# A nanobody against a tail fiber assembly protein

The starting design was a 116-residue nanobody that sat against a mostly helical face of its target, a tail fiber assembly protein, using all three CDRs and part of its framework. All structures and binding changes described here were computed for each variant, not measured.

Target sequence: MSSYALIKDKKVINTIVWAGPKDSPMDFGDGITYAEIPDDTGTNPSIGWGYEDSKFIEPPMTEEEIDDLKSQNISNNLSIKSSLIAEATQDVVPWQTKLLLGRKLTAAETEKLNEILDYIDALNIINANTDKSILWPVKP

Starting nanobody: QVQLQESGGGLVQAGGSLRLSCAASGNISSGLVMGWYRQAPGKEREFVAGILIVGTLYADSVKGRFTISRDNAKNTVYLQMNSLKPEDTAVYYCAAVVLRDLELYWGQGTQVTVSS

The two are predicted to dock like this:
């Protein structure tokens, strides 16, 4: 028993479990042909897919699927910005502690602190409320 | 420049409570870190409590009795002082760090007196 697509007018109109044409010959009706759905292709053809030149053709994204992807991209961008700022903020805590206690930073520490502050400033001006790809600043 | 204004000091009996406030104004940028110091007569100014962007820090002598908190919308830090002792008598100074400036800024101080 294998999975088969039933095809009419170059479209998958149904999927069935069937022993195949050799073991269980069938006539599916006028204009309906069949194609085996291979288990090893990593695709899962279903109703609404195209079939042409012995290949299954995935349909284009629906408007709902496109809108869902845009929403996911926006959520991901907002999450990345928040996470990067939080990480950089945590990195400066030891130096904040030194300064609050009246201690001086070394020249190396001061240089690093300013690099991290510049990075946070660059993050803060990025509008992450977008579905577009964002080129994030590189963490120093 | 950052300017700091303390309030809430006064006279209280031992075991009592006071709440200090410190409002920050001026050229305030992200990364403002605030805290409290105190200075008793004849002694050096000593750290009491601090509130960082992430986390808080307390001197051992006040841990469990004092609580620091912040209202970011008002740029104001509070020091809730409970179970006060005569040795807590001091001028309390608000302190602020602006990370970009690498400087510790001070308020004018507010007197806290704890009578036995």
């Amino acid at each position: 028993m294998s999975s088969y697509a039933l095809i009419k007018d170059k479209k998958v109109i149904n999927t069935i479990v069937w022993a195949g044409p050799k073991d269980s010959p069938m006539d599916f009706g006028d204009g309906i042909t069949y194609a085996e759905i291979p288990d090893d292709t990593g695709t899962n053809p279903s109703i609404g897919w195209g079939y042409e030149d012995s290949k299954f053709i995935e349909p284009p994204m629906t408007e709902e699927e496109i809108d869902d992807l845009k929403s996911q991209n926006i959520s991901n961008n907002l999450s990345i910005k928040s996470s990067l700022i939080a990480e950089a903020t945590q990195d400066v805590v030891p130096w904040q502690t030194k300064l609050l206690l009246g201690r001086k930073l070394t020249a190396a520490e001061t240089e690093k602190l300013n690099e991290i502050l510049d990075y946070i400033d660059a993050l803060n001006i990025i509008n992450a409320n977008t579905d577009k790809s964002i080129l994030w600043p590189v963490k120093p | 420049q950052v300017q700091l204004q303390e309030s809430g000091g006064g006279l209280v009996q031992a075991g009592g409570s006071l709440r200090l406030s410190c409002a920050a104004s001026g050229n305030i940028s992200s990364g403002l870190v605030m805290g409290w110091y105190r200075q008793a007569p004849g002694k050096e100014r000593e750290f009491v409590a601090g509130i960082l962007i992430v986390g808080t820090l307390y001197a051992d002598s006040v841990k469990g009795r004092f609580t620091i908190s912040r209202d970011n919308a008002k740029n104001t830090v509070y020091l809730q002082m409970n179970s006060l002792k005569p040795e807590d008598t001091a001028v309390y100074y608000c302190a602020a760090v602006v990370l970009r400036d690498l400087e510790l800024y001070w308020g004018q101080g507010t007197q806290v007196t704890v009578s036995s």

Residues are numbered sequentially along each chain, not by an antibody scheme. Binder Val33, Phe47, Val97 and Leu104 surrounded target Leu100, and binder Tyr37 hydrogen-bonded to its backbone. In CDR2, Leu52 and Ile53 lay against target Gln96. In CDR3, Leu99 and Arg100 rested on target Leu117, and the arginine formed salt bridges with target Asp118 and Asp121. Each mutant was made from, and compared with, the parent sequence, meaning the best design up to that point.

## CDR1 and CDR3 around target Leu100

V33A seemed to enhance predicted affinity, and it was carried forward. In CDR1, valine had touched target Gln96 and Leu100, whereas alanine touched only Gln96. The backbones of binder Gly31 and Ile53 gained hydrogen bonds to that glutamine, and binder Leu52 reached target Thr97. The smaller side chain may have let the neighbouring loops settle closer.

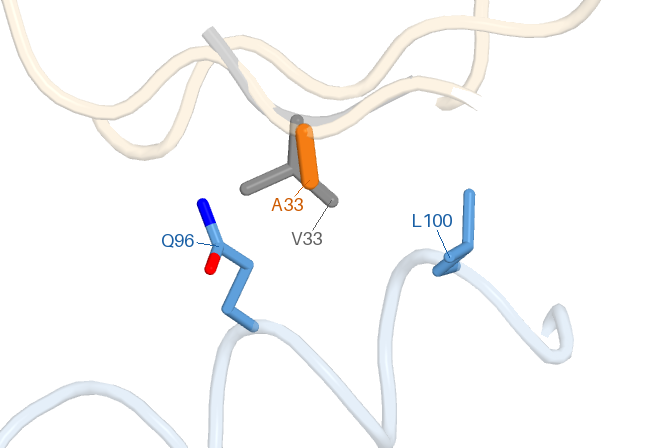
V33A beside target Gln96 and Leu100, with the old side chain in gray, the new one in orange and target residues in blue. The close-ups each come from a single predicted structure, whose polar contacts are dashed; some don't hold up in repeat predictions, and the text doesn't count them.

With V97I, binding was expected to decrease relative to the parent sequence. This CDR3 residue met target Leu99 and Leu100 either way, but binder Leu52 lost target Thr97 and binder Leu104 lost target Leu100. The extra carbon probably crowded a space that valine already filled.

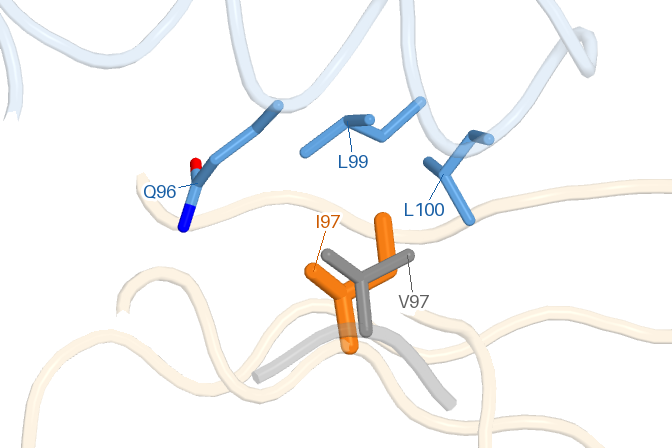
V97I with target Gln96, Leu99 and Leu100.

## CDR2 along the target helix

Predicted binding after I53L and V54G was about the same, so the parent sequence stayed. Binder Leu53 kept target Thr89 and picked up Val93, but gave up the packing and backbone hydrogen bond with Gln96. Binder Leu52 also lost that glutamine. Binder Val54 had only grazed the target, so there may have been little for glycine to lose.

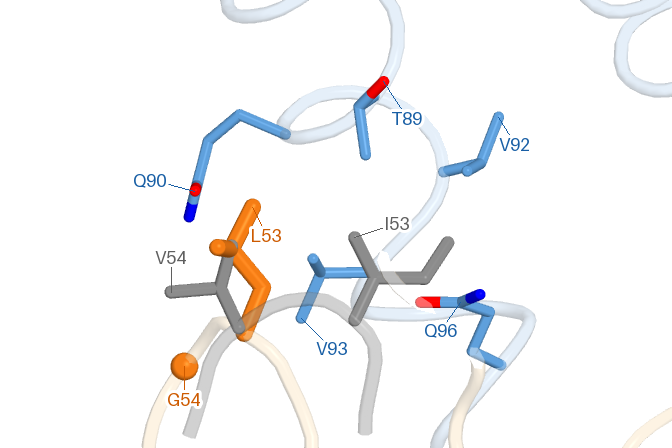
I53L and V54G with target Thr89, Gln90, Val92, Val93 and Gln96.

The predicted binding outlook for I53W was positive, and the mutant became the parent sequence. Tryptophan kept isoleucine's contacts with target Thr89 and Gln96 and added Val92 and Ile120, while binder Val54 settled onto target Gln90 and Val93. The broad ring appeared to cover hydrophobic surface beyond isoleucine's reach, outweighing losses that included the hydrogen bond from binder Gly31.

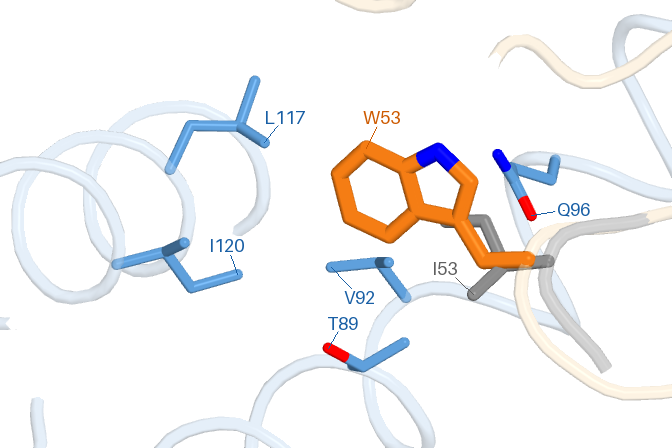
I53W among target Thr89, Val92, Gln96, Leu117 and Ile120.

Modelling of W53H with L57S indicated greatly impaired binding. The smaller, more polar histidine touched target Thr89 and Val93 but lost Val92, Gln96 and Ile120. Serine gave up the light contact of binder Leu57 with target Thr97 and Leu101, and binder Arg100 lost a hydrogen bond to target Asn114. Reduced hydrophobic coverage was a plausible cause, though neither mutation was tested alone.

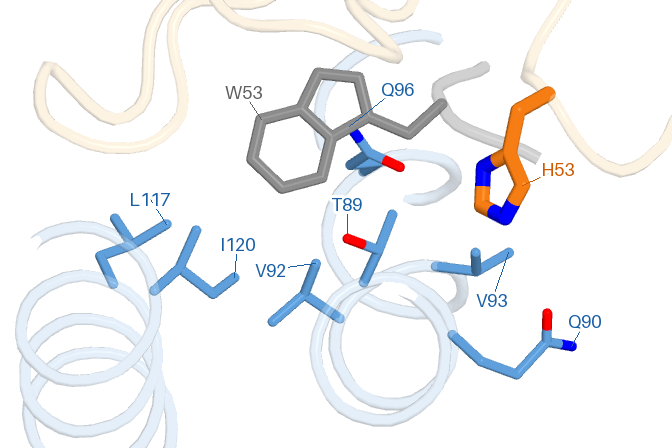
W53H with nearby target residues, including Thr89, Val92, Val93 and Ile120.

## Across the three CDR loops

The mutant carrying G31F and V98G was predicted to bind more strongly than the parent sequence, and both mutations were kept. Neither Phe31 in CDR1 nor Gly98 in CDR3 held a lasting contact with the target. Instead, binder Leu32 gained packing and a backbone hydrogen bond with target Gln96, binder Trp53 lost its bond to that residue, and binder Ala33 shifted to target Leu100. A change in loop shape was a possible explanation, but neither mutation could be credited individually.

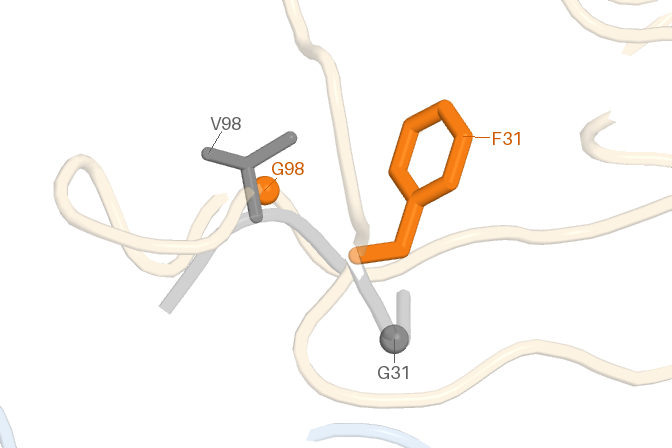
G31F and V98G, with the old binder laid onto the new pose and no target residue close enough to draw.

W53L with L102G seemed to diminish predicted affinity sharply. In the new parent sequence, binder Trp53 lay on target Thr89, Val92 and Leu117, and leucine exchanged the last two for Gln96. In CDR3, Leu102 had covered target Leu99, Thr110 and Leu113, while glycine only brushed the first. Two largely hydrophobic patches were thinned at once, which may explain the size of the drop.

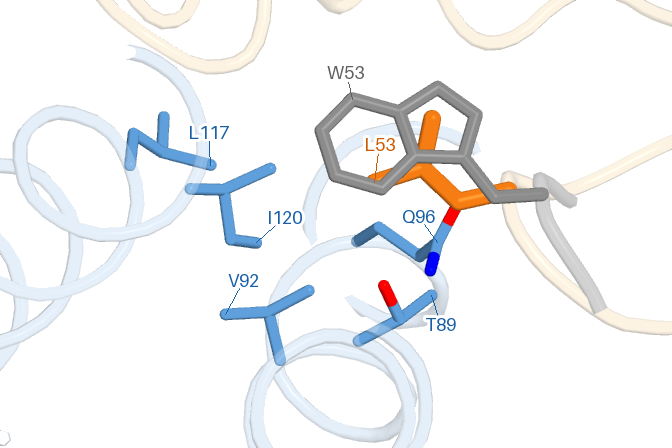
W53L with target Thr89, Val92, Gln96, Leu117 and Ile120.

With W53F, binding was expected to stay level, and the parent sequence kept tryptophan. Phenylalanine preserved the contacts with target Thr89, Val92 and Leu117 and added Gln96, while binder Leu32 reached target Leu113. This suggested that a hydrophobic aromatic face mattered more than tryptophan's ring nitrogen.

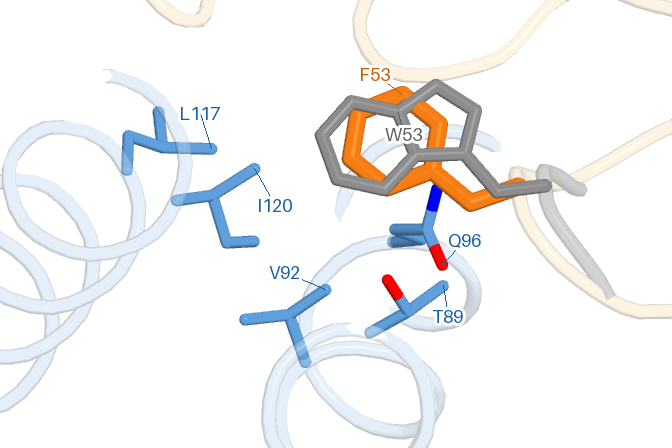
W53F among target Thr89, Val92, Gln96, Leu117 and Ile120.

Computed binding after V54Q was essentially unchanged, and the mutation was not adopted. Both side chains leaned on target Thr89. This CDR2 position was probably exposed enough to accept a polar amide.

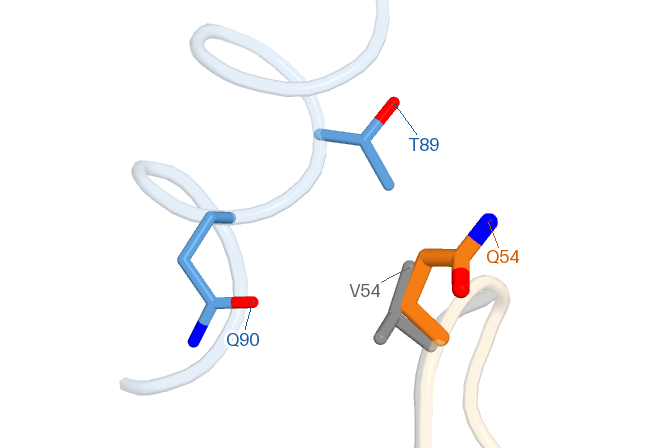
V54Q beside target Thr89 and Gln90.

The predicted outlook for L102T was neutral, and leucine stayed in the parent sequence. Threonine held on to target Leu99 but no longer reached Thr110 or Leu113. Those two contacts appeared dispensable, at least while the first remained.

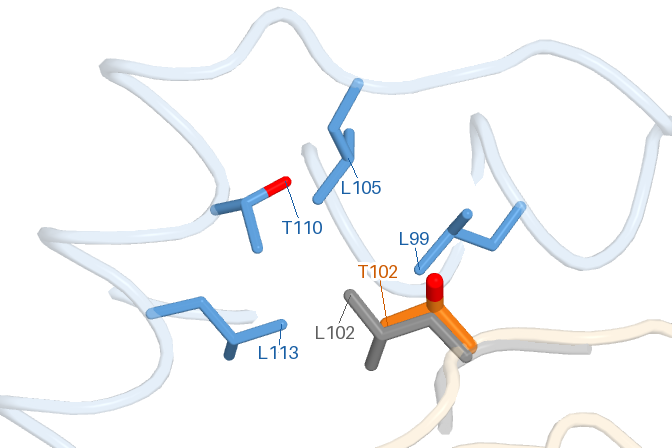
L102T with target Leu99, Leu105, Thr110 and Leu113.

## The target face from Thr89 to Leu101

For A33L, the prediction was severely impaired binding. Alanine had touched target Leu100, and leucine touched Gln96 as well. However, binder Val97 came away from target Leu100, and the CDR2 contacts rearranged. Together with the earlier valine, this suggested that bulk at binder position 33 interfered with the seating of its neighbours.

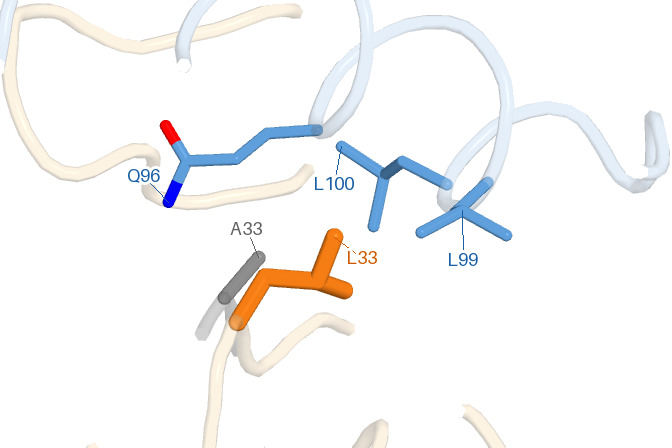
A33L beside target Gln96, Leu99 and Leu100.

The G35S mutant was expected to bind more weakly than the parent sequence. Gly35 in CDR1 had scarcely reached target Leu100, whereas serine pressed against it. An added contact is not always useful: this one may have put a polar hydroxyl into space that the target's leucine needed.

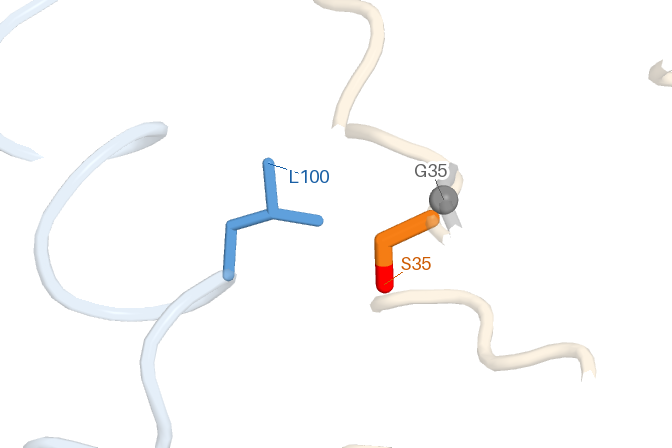
G35S next to target Leu100.

W53E with L57Y seemed to reduce modelled affinity greatly. Glutamate kept target Thr89 but lost Val92 and Leu117, nonpolar partners that offer a carboxylate no compensation for shedding water. Binder residue 57 remained marginal, skimming target Val93 and Thr97 instead of Thr97 and Leu100. The contacts changed most at binder position 53, although the pairing left each mutation's share uncertain.

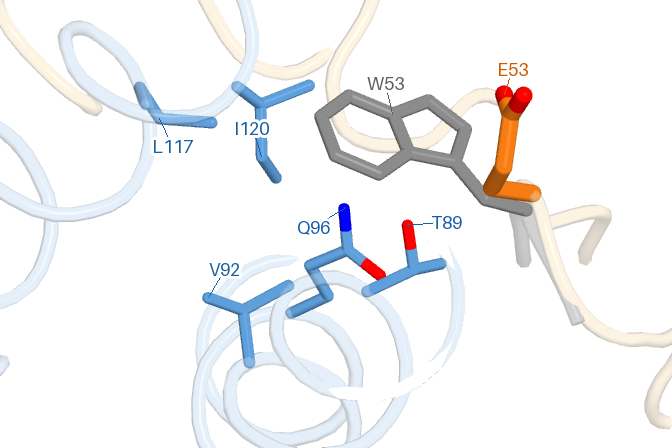
W53E with target Thr89, Val92, Gln96, Leu117 and Ile120.

Once G35F was introduced, binding was expected to fall far below that of the parent sequence. No reliable binding pose emerged, so the new contacts could not be described. Since glycine had sat just within reach of target Leu100 and even serine was disfavoured, a phenyl ring probably did not fit.

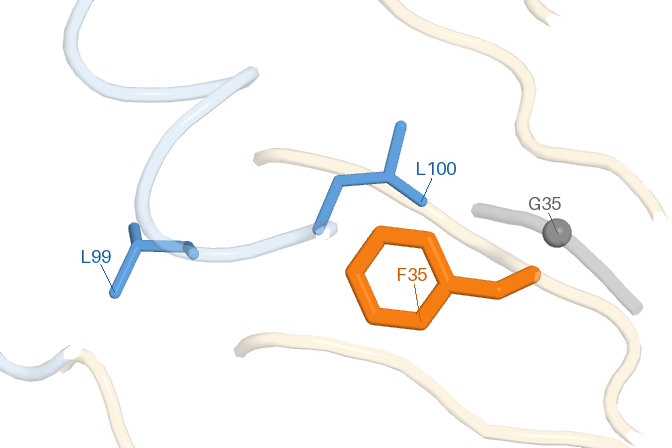
G35F with target Leu99 and Leu100.

Predicted binding after L52Y and L104T was weaker. Binder Leu52 had touched target Gln96, and tyrosine extended to Val93 and Leu100 as well. Meanwhile, threonine gave up the contact of binder Leu104 with target Leu100, and binder Phe47 and Val97 lost that leucine too. Either mutation could have loosened the hydrophobic cluster around it.

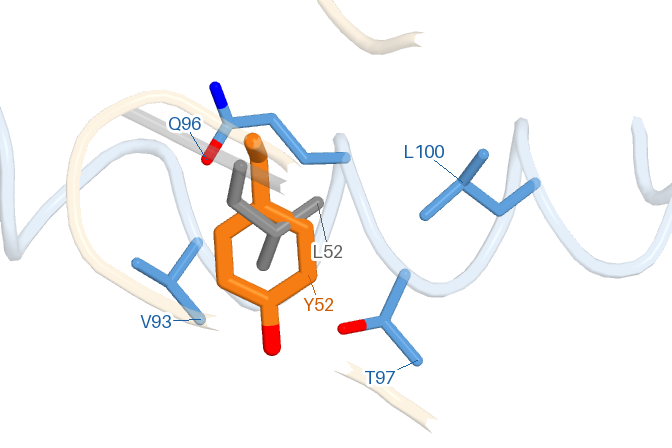
L52Y with target Val93, Gln96, Thr97 and Leu100.

## CDR2 and CDR3 around target Leu117

The computed binding outlook for L99G was neutral, and the parent sequence was retained. Binder Leu99 had rested on target Leu117, which glycine hardly reached. Binder Leu32 moved its packing from target Gln96 to Leu117, perhaps filling in for the missing side chain. Binder Arg100 lost its hydrogen bond to target Asn114 with no evident net cost.

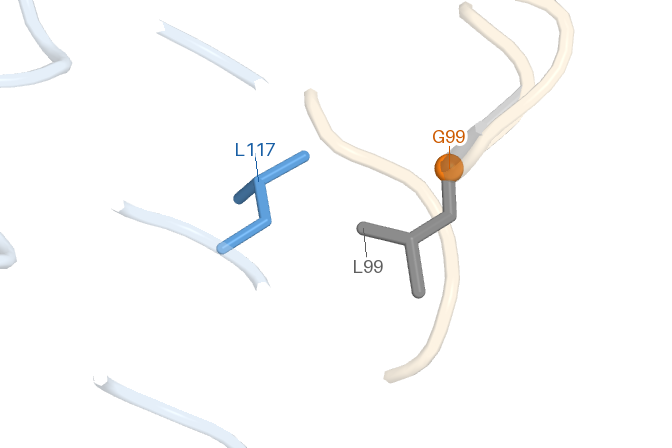
L99G next to target Leu117.

Modelling of W53Q with R100Y pointed to much poorer binding. Glutamine hydrogen-bonded to target Gln96 but abandoned Thr89, Val92 and Leu117. Tyrosine made no stable contact, whereas arginine had engaged target Asn114 and Leu117 and paired with the negative charges of Asp118 and Asp121. Aromatic packing and salt bridges disappeared together, so their costs could not be separated.

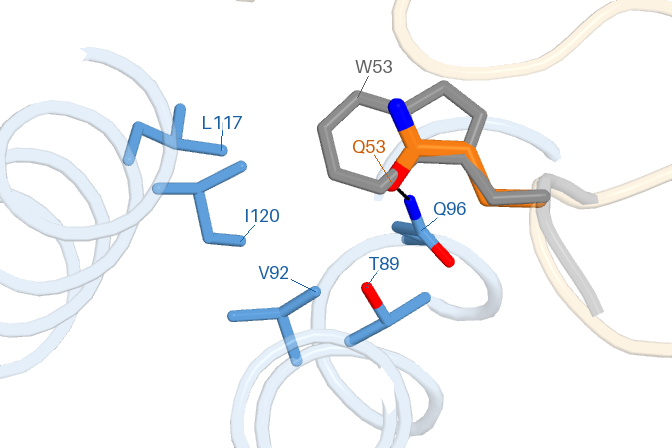
W53Q among target Thr89, Val92, Gln96, Leu117 and Ile120.

The single W53L mutant was predicted to bind more weakly than the parent sequence. Leucine met target Thr89 and Gln96 but missed Val92 and Leu117, suggesting that hydrophobicity without the reach of a ring was not enough. The drop was smaller than for W53L with L102G on the same parent sequence, implying that L102G had added to that loss.

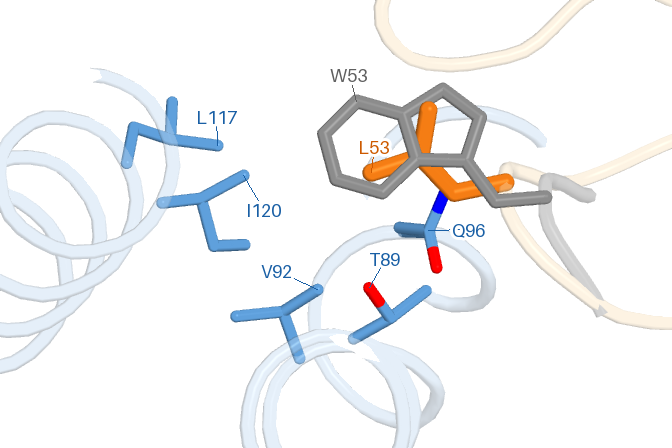
W53L beside target Thr89, Val92, Gln96, Leu117 and Ile120.

## The whole interface

The best design carried G31F, V33A, I53W and V98G. It was predicted to bind far better than the starting nanobody, with a confidently modelled interface.

Final nanobody: QVQLQESGGGLVQAGGSLRLSCAASGNISSFLAMGWYRQAPGKEREFVAGILWVGTLYADSVKGRFTISRDNAKNTVYLQMNSLKPEDTAVYYCAAVGLRDLELYWGQGTQVTVSS

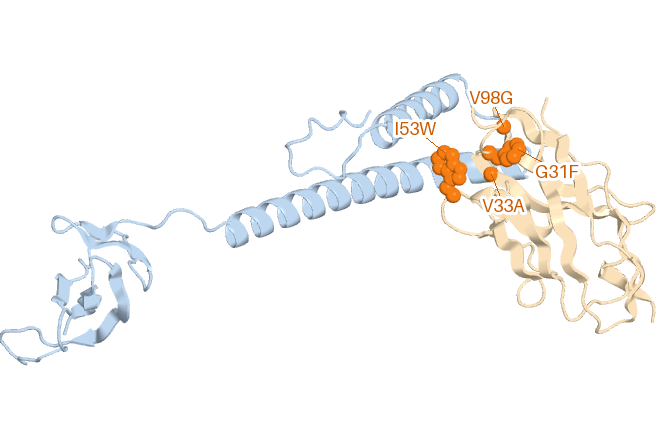
The final complex, with the target in pale blue, the binder in pale orange and the side chains changed by G31F, V33A, I53W and V98G as orange spheres.

The predictions favoured a binder that enclosed target Leu100 without crowding it. Binder Phe47, Val97 and Leu104 supplied hydrophobic walls, Tyr37 supplied a hydrogen bond, and the small Ala33 and Gly35 appeared to leave room. Binder Leu32 and Leu52 held target Gln96, while binder Phe31 and Gly98 were favoured as a pair, apparently through an indirect effect.

At binder position 53, the preference was for tryptophan or phenylalanine spanning target Thr89, Val92 and Leu117. Binder Arg100 complemented target Asp118 and Asp121 and looked worth keeping, though it was never mutated alone. The binder tolerated glutamine at 54, glycine at 99 and threonine at 102. The predictions argued against larger side chains at binder positions 33, 35 and 97, against leucine at 53, and, on the evidence of double mutants only, against polar or charged residues at 53 and glycine at 102.